User: An asparagine on a strand of my target, a polymerase nucleotidyl transferase domain-containing protein from Bacteroidales, lies against a nanobody binder. How do the chains meet?

Target: MINNQILNAIRDKVSQIVPKGATVILFGSRARGDAREDSDWDVLILLDKDHITSQDIDDYSYPLCELGWDYNQCINTILYTKRDWESSIISPFRENVTEDGIKLLG

Starting nanobody: EVQLVESGGGVVQPGGSLRLSCAASGFTVGFYFMSWVRQAPGKGPEWVSSIYGIFGGTLYADSVKGRFTISRDNSKNTLYLQMNSLRPEDTALYYCARDAASGRSDSGYVSSQGTLVTVSS

In silico complex, binder last:
């Protein structure tokens, strides 16, 4: 299936570019299995560092965006630190990611 | 320096509408997880809505779905919250945040000061 090709490509790319100690999770409709054909691919990257910087966007978000373009798909990336994720006040979102997410790395 | 400045609060009657704005400086809103958070008097912070990613994924708390719309204008580096069909229970101090966290004064979390929204007859 086309979705398996894209998912494997995402898994391979994050394995290449994301540092050790990070966690990568597919979430949203693509992870739940109820996505429309035009649905985005939602990827959460939890980094083991103190702060998210513009360099992190260049290192992780743009390469995944570019990968999506090769498949005519939109890959939206969320970057958080592990520390901020654990203390996030967005508990409904964190719960949904925990329940429905597919761990891709870490 | 990273800063968030919000505006647009006020007093409205039930059923009314308000549009909140949050201007960012020191970073580009389109690249970060941006949120609206509210805090009613005597209560803890409650997450309202977020927008994320290059393509603009959106998330809403169940209590505001269908009534509130988050958006952003990357050319103005500004986040918005359109609030329609306002109810008295929406009365709160509203603020915007980057990388919203549990309210700890810790690294990476940036929030605005807040703008008061009062919904009453």
């Amino acid at each position: 299936m086309i979705n398996n090709q894209i998912l494997n490509a995402i898994r391979d790319k994050v394995s290449q570019i994301v540092p050790k100690g990070a966690t990568v999770i597919l979430f949203g409709s693509r992870a739940r299995g109820d996505a429309r054909e035009d649905s985005d691919w939602d990827v959460l990257i939890l980094l083991d560092k103190d702060h998210i910087t513009s360099q992190d966007i260049d290192d992780y978000s743009y390469p995944l965006c570019e990968l999506g373009w090769d498949y005519n798909q939109c890959i939206n990336t969320i970057l958080y630190t592990k520390r901020d994720w654990e203390s996030s006040i967005i508990s409904p979102f964190r719960e949904n990611v925990t329940e429905d997410g597919i761990k891709l790395l870490g | 320096e990273v800063q968030l400045v919000e505006s647009g609060g006020g007093v409205v009657q039930p059923g009314g509408s308000l549009r909140l704005s949050c201007a960012a400086s020191g970073f580009t809103v389109g690249f970060y997880f941006m949120s609206w958070v509210r805090q009613a008097p005597g209560k803890g912070p409650e997450w309202v809505s977020s927008i994320y990613g290059i393509f603009g994924g959106t998330l809403y708390a169940d209590s505001v779905k269908g009534r509130f719309t988050i958006s952003r204008d990357n050319s103005k580096n500004t986040l918005y919250l359109q609030m329609n069909s306002l109810r008295p229970e929406d009365t709160a101090l509203y603020y915007c945040a980057r990388d919203a966290a549990s309210g700890r004064s810790d690294s990476g979390y940036v929030s605005s000061q807040g703008t008061l929204v009062t919904v009453s007859s």

Reply: That is target Asn76, numbering each chain sequentially rather than by an antibody scheme. The binder's CDR2 loop covers it, CDR1 touches target Ile57, and CDR3 reaches target Ser87 and Ser88. Every structure and binding outcome here comes from computation, not experiment.

User: Binder Phe31 touches target Ile57 and Tyr62, and binder Phe33 touches target Ile78, Tyr80 and Ile90. Binder Ala100's backbone hydrogen-bonds to target Ser88, while binder Arg104 grazes target Ser87. Does F31Y+F33L+A100N+R104E impair binding?

Reply: No, predicted binding improves, making this the current lead. In a shifted pose, binder Tyr31 meets target Ser54 and Ile57, binder Leu33 meets target Ile90 and Phe93, and binder Asn100 hydrogen-bonds to target Ser87. This trial alone cannot apportion credit.

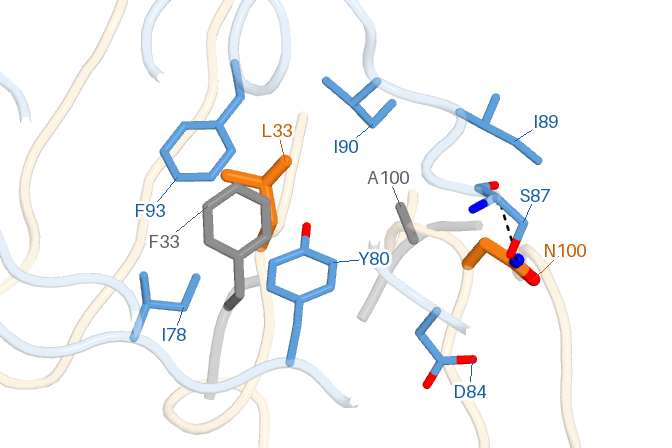
A100N and F33L near target Ser87, Ile90 and Phe93, with old side chains gray, new ones orange and target residues blue. These views use one predicted model apiece and draw its polar contacts as dashes; the description keeps to bonds found in a majority of the models.

User: Binder Asn100 also rests against target Ile89. Is binding gained or reduced with N100A?

Reply: Sharply reduced, in the prediction. Alanine only brushes target Asp84, suggesting that the amide's bonds to target Ser87 matter.

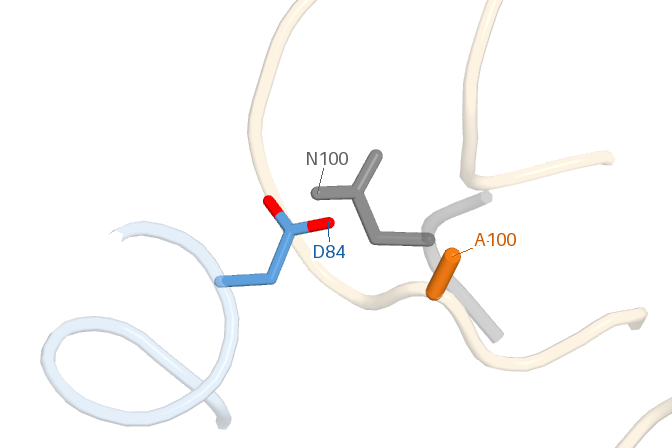
N100A near target Asp84, with the old binder overlaid on the new pose.

User: Binder Tyr31 and Ile54 cover target Ser54, Ile57, Ser61 and Tyr62, while binder Gly53 skims the target's Asn76 strand and binder Glu104 skims target His51. Does Y31L+G53E+I54N+E104R reduce the hold?

Reply: Yes, the modelled hold is much reduced. The binder sits differently, without stable contacts at positions 31, 53 and 54. No single edit can be blamed.

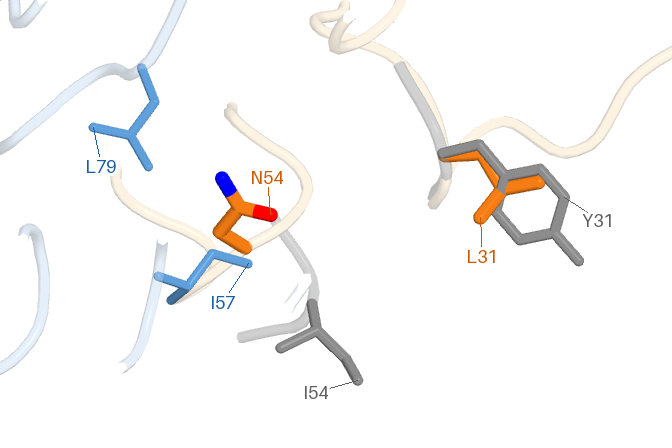
I54N and Y31L near target Ile57 and Leu79, with the old binder overlaid on the new pose.

User: Binder Ile54 lies against target Ser61 and Tyr62. With I54H, is binding tightened or loosened?

Reply: Greatly loosened, by the look of the model. The pose shifts and histidine meets target Ile57 instead. Its polar ring probably fits isoleucine's niche poorly.

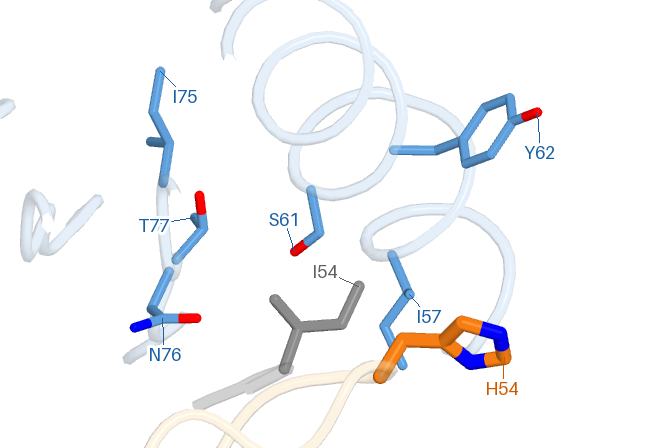
I54H near target Ile57, Ser61 and Tyr62.

User: Binder Phe55 contacts target Cys65, Cys74, Ile75 and Asn76. Does F55V impair binding?

Reply: No, computed binding improves, and this becomes the current lead. Valine still touches target Cys74 and Asn76, and binder Gly56 adds a backbone hydrogen bond to that asparagine. A smaller hydrophobic side chain may let the loop settle against the strand.

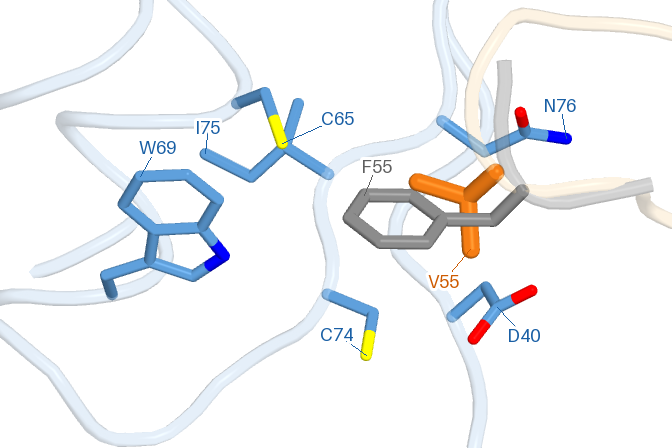
F55V near target Cys65, Cys74 and Asn76.

User: Binder Tyr52 nestles among target Phe27, Ile78 and Phe93, hydrogen-bonding to target Asp42. Is binding gained or reduced with Y52N?

Reply: Predicted binding is greatly reduced. In a shifted pose, asparagine keeps target Ile78 and bonds to target Thr77's backbone, but seems too short to replace the ring.

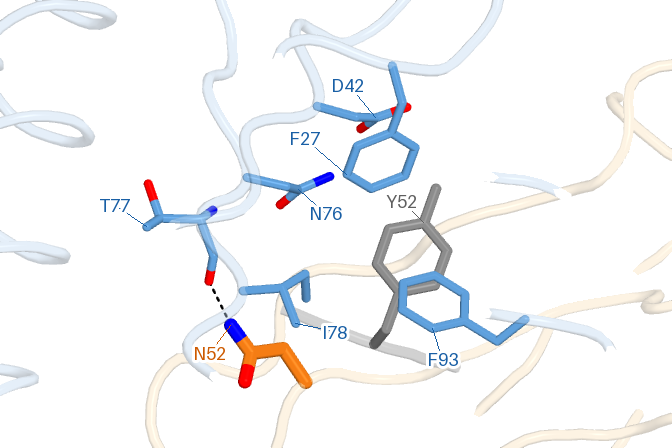
Y52N near target Phe27, Asp42 and Ile78.

User: Binder Val55 touches target Cys74 and Asn76, and binder Asn100 bonds to target Ser87. Does V55Q+N100G reduce the hold?

Reply: Yes, the expected hold is far weaker. Glutamine bonds to target Ile75's backbone, while glycine loses target Ser87. Given N100A, removing the asparagine could be explanation enough.

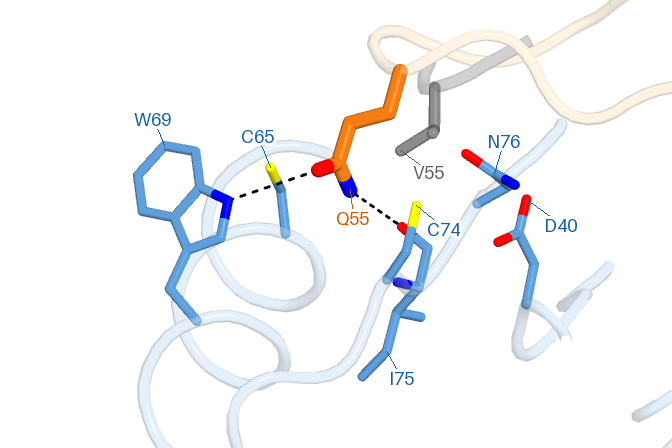
V55Q near target Cys65, Cys74 and Ile75.

User: Binder Leu59 leans on target Phe93. With L59T, is binding tightened or loosened?

Reply: Seemingly neither, as modelled. Threonine makes no lasting contact, so leucine's contribution looks dispensable. The current lead stays unchanged.

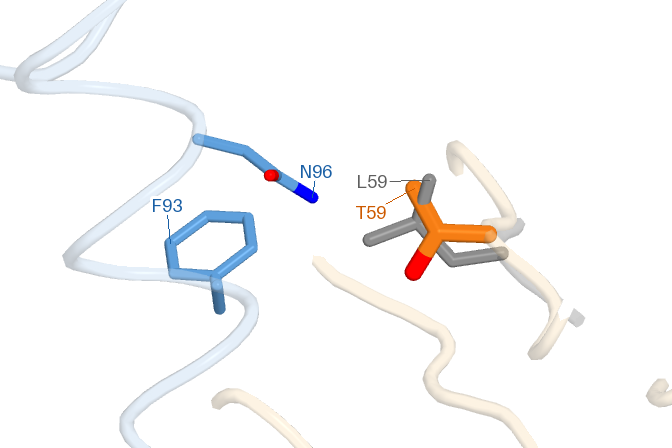
L59T near target Phe93 and Asn96.

User: Besides that leucine contact, binder Ala101 grazes target Asp84, binder Ser102 bonds to target Ile52 and Asp84, and binder Tyr109 touches target Ile89. Does L59W+A101N+S102Y+Y109I impair binding?

Reply: Yes, predicted binding is impaired. The pose shifts and serine's bonds disappear. Tryptophan reaches target Phe27 and Asp42, while binder Tyr52 loses the former. The rings may compete, though no edit is isolated.

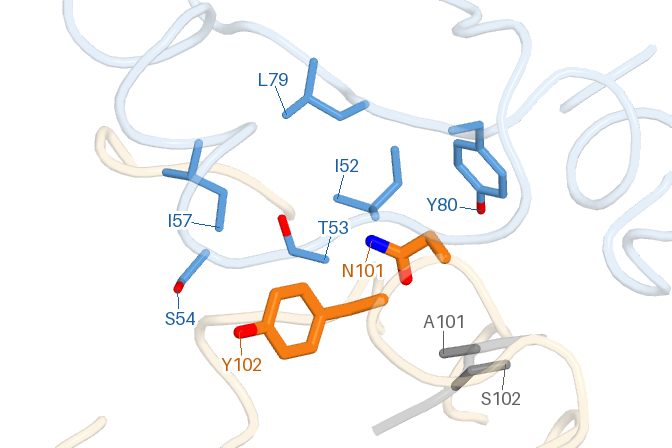
S102Y and A101N near target Ile52 and Tyr80, with the old binder overlaid on the new pose.

User: Binder Ile54 touches target Ser61 and Tyr62, its backbone bonding to target Asn76 and Thr77. Is binding gained or reduced with I54N alone?

Reply: Heavily reduced, the model says. Asparagine bonds to both strand residues but loses the packing, so hydrophobic bulk appears necessary here.

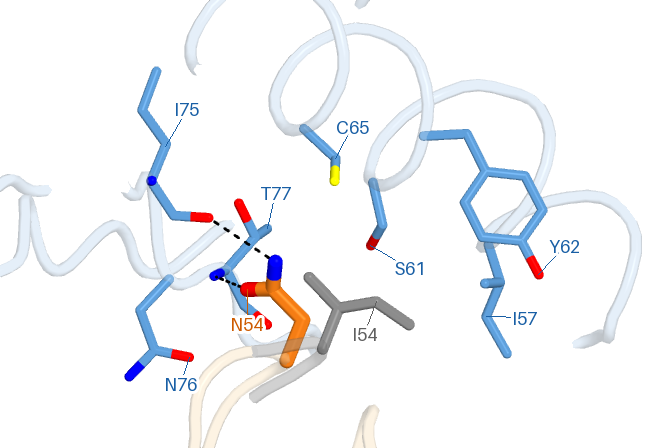
I54N near target Tyr62, Asn76 and Thr77.

User: The backbones of binder Val55 and Gly103 bond to target Asn76 and His51, respectively. Does V55N+G103S reduce the hold?

Reply: Yes, the computed hold drops steeply. Both bonds vanish, leaving asparagine against target Cys74 and serine without a steady partner. From this trial, either edit could be responsible.

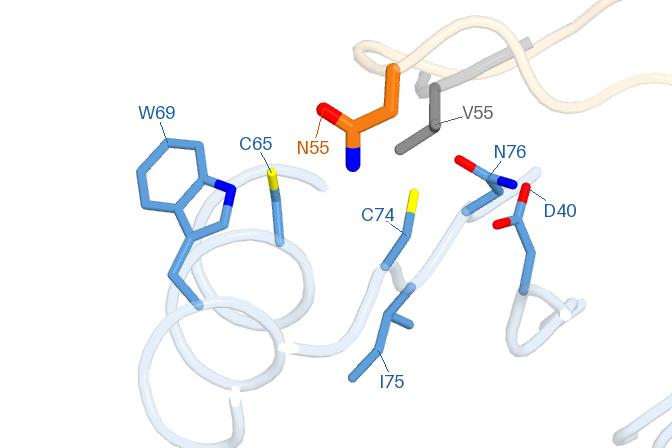
V55N near target Cys74 and Asn76.

User: Starting from those same contacts, is binding tightened or loosened with V55I+G103S?

Reply: Tightened, by the look of the prediction, and both edits join the current lead. Isoleucine keeps the packing and backbone bond with target Asn76, while serine merely skims target His51 and Ile52. These paired trials differ only at binder position 55, where isoleucine beats asparagine, plausibly because hydrophobic branching steadies the loop. The effect of G103S itself remains unknown.

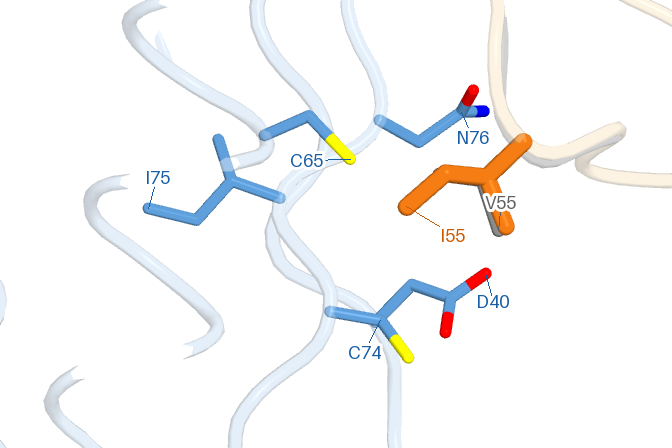
V55I near target Cys74 and Asn76.

User: Binder Ala101 hardly reaches target Asp84. Does A101G impair binding?

Reply: Yes, modelled binding is severely impaired. Glycine's backbone bonds to target Asp84, but the pose shifts, and binder Tyr52 and Ile54 lose their bonds to target Asn76. The local contacts don't explain this, though added loop flexibility might.

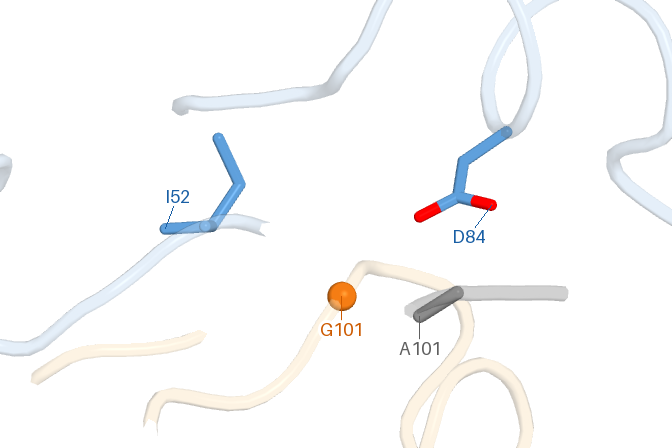
A101G near target Ile52 and Asp84.

User: Binder Tyr52 spans target Phe27, Asp42, Ile78 and Phe93. Is binding gained or reduced with Y52M?

Reply: Greatly reduced, as computed. The pose moves, and methionine retains only target Ile78. Hydrophobicity alone apparently cannot replace a ring tipped with a hydroxyl.

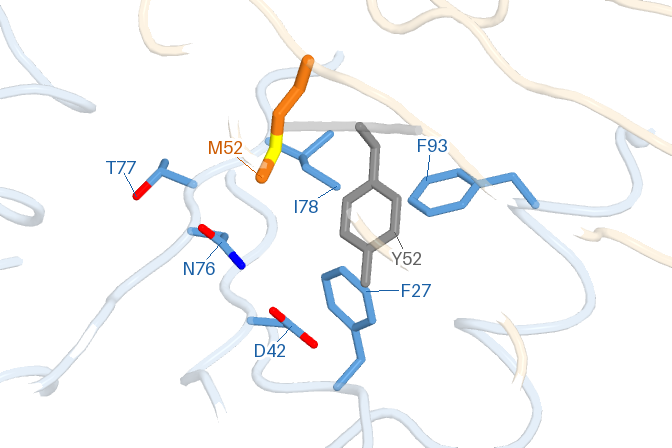
Y52M near target Asp42, Ile78 and Phe93.

User: Binder Tyr31 touches target Ser54 and Ile57, binder Ile55 and Asn100 bond to target Asn76 and Ser87 respectively, and binder Ser105 lacks a stable partner. Does Y31F+I55S+N100G+S105D reduce the hold?

Reply: Yes, the predicted hold is far weaker. Binder Ser55 hydrogen-bonds to target Asn76, but phenylalanine loses target Ser54 and glycine loses target Ser87. Removing binder Asn100 is again a plausible contributor.

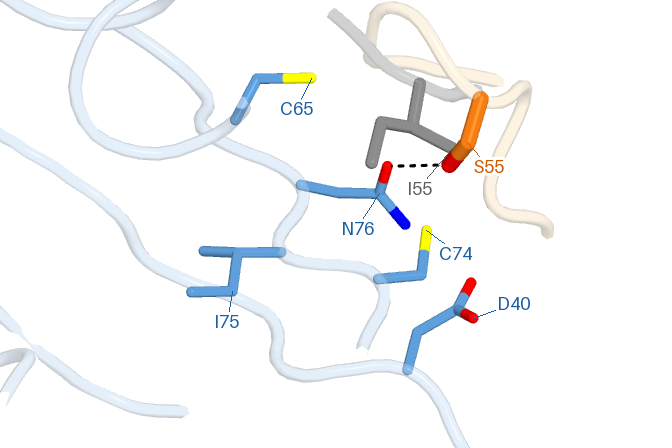
I55S near target Cys74 and Asn76.

User: Binder Asp99 hydrogen-bonds to target Tyr80 and Ser88, and to the backbone of target Ile89 and Ile90. With D99I, is binding tightened or loosened?

Reply: Greatly loosened, judging by the prediction. No reliable pose emerges, so new contacts cannot be described. Isoleucine's side chain cannot accept hydrogen bonds, which probably dismantles that network.

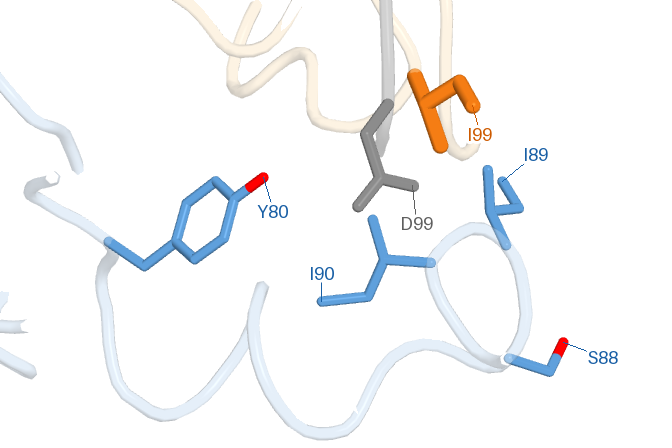
D99I near target Tyr80, Ser88, Ile89 and Ile90.

User: Binder Ser102 touches target His51 and bonds to target Ile52 and Asp84. Does S102G impair binding?

Reply: Yes, expected binding is impaired. Glycine only brushes those residues, suggesting that serine's hydroxyl bond to target Asp84 helps position the loop.

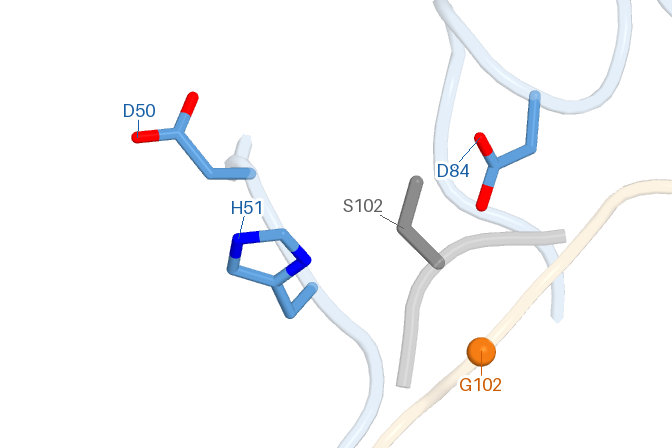
S102G near target His51 and Asp84.

User: Which design comes out best overall?

Reply: The current lead, carrying F31Y+F33L+F55I+A100N+G103S+R104E. It is predicted to bind far better than the start, with a confidently modelled interface.

Final nanobody: EVQLVESGGGVVQPGGSLRLSCAASGFTVGYYLMSWVRQAPGKGPEWVSSIYGIIGGTLYADSVKGRFTISRDNSKNTLYLQMNSLRPEDTALYYCARDNASSESDSGYVSSQGTLVTVSS

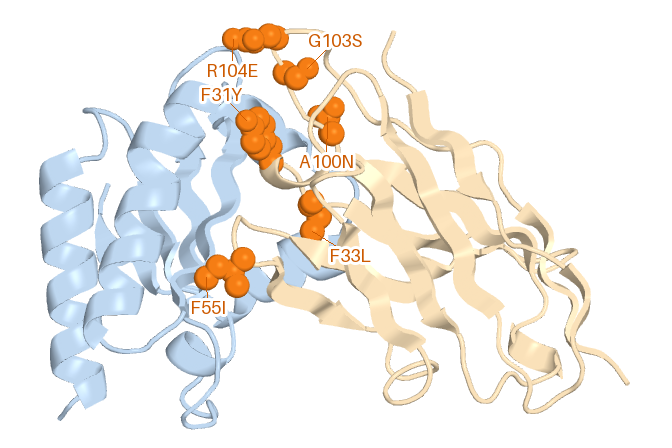
The whole final complex, with the target pale blue, the binder pale orange and side chains that differ from the start as orange spheres.

User: What does this target want from a binder?

Reply: In CDR2, the predictions favor a backbone hydrogen-bonded to target Asn76. They favor tyrosine at binder position 52, reaching target Asp42 across a hydrophobic patch, isoleucine at 54 against target Tyr62, and a branched hydrophobic residue, valine or isoleucine, at 55.

In CDR3, they favor short polar side chains: binder Asp99 for target Tyr80 and the Ser88 loop, binder Asn100 for target Ser87, and binder Ser102 for target Asp84. Elsewhere, binder position 59 tolerates threonine.

They argue against asparagine or methionine at binder position 52, polar residues at 54 and probably 55, removing the hydrogen-bonding groups at 99 or 100, and glycine at 101 or 102.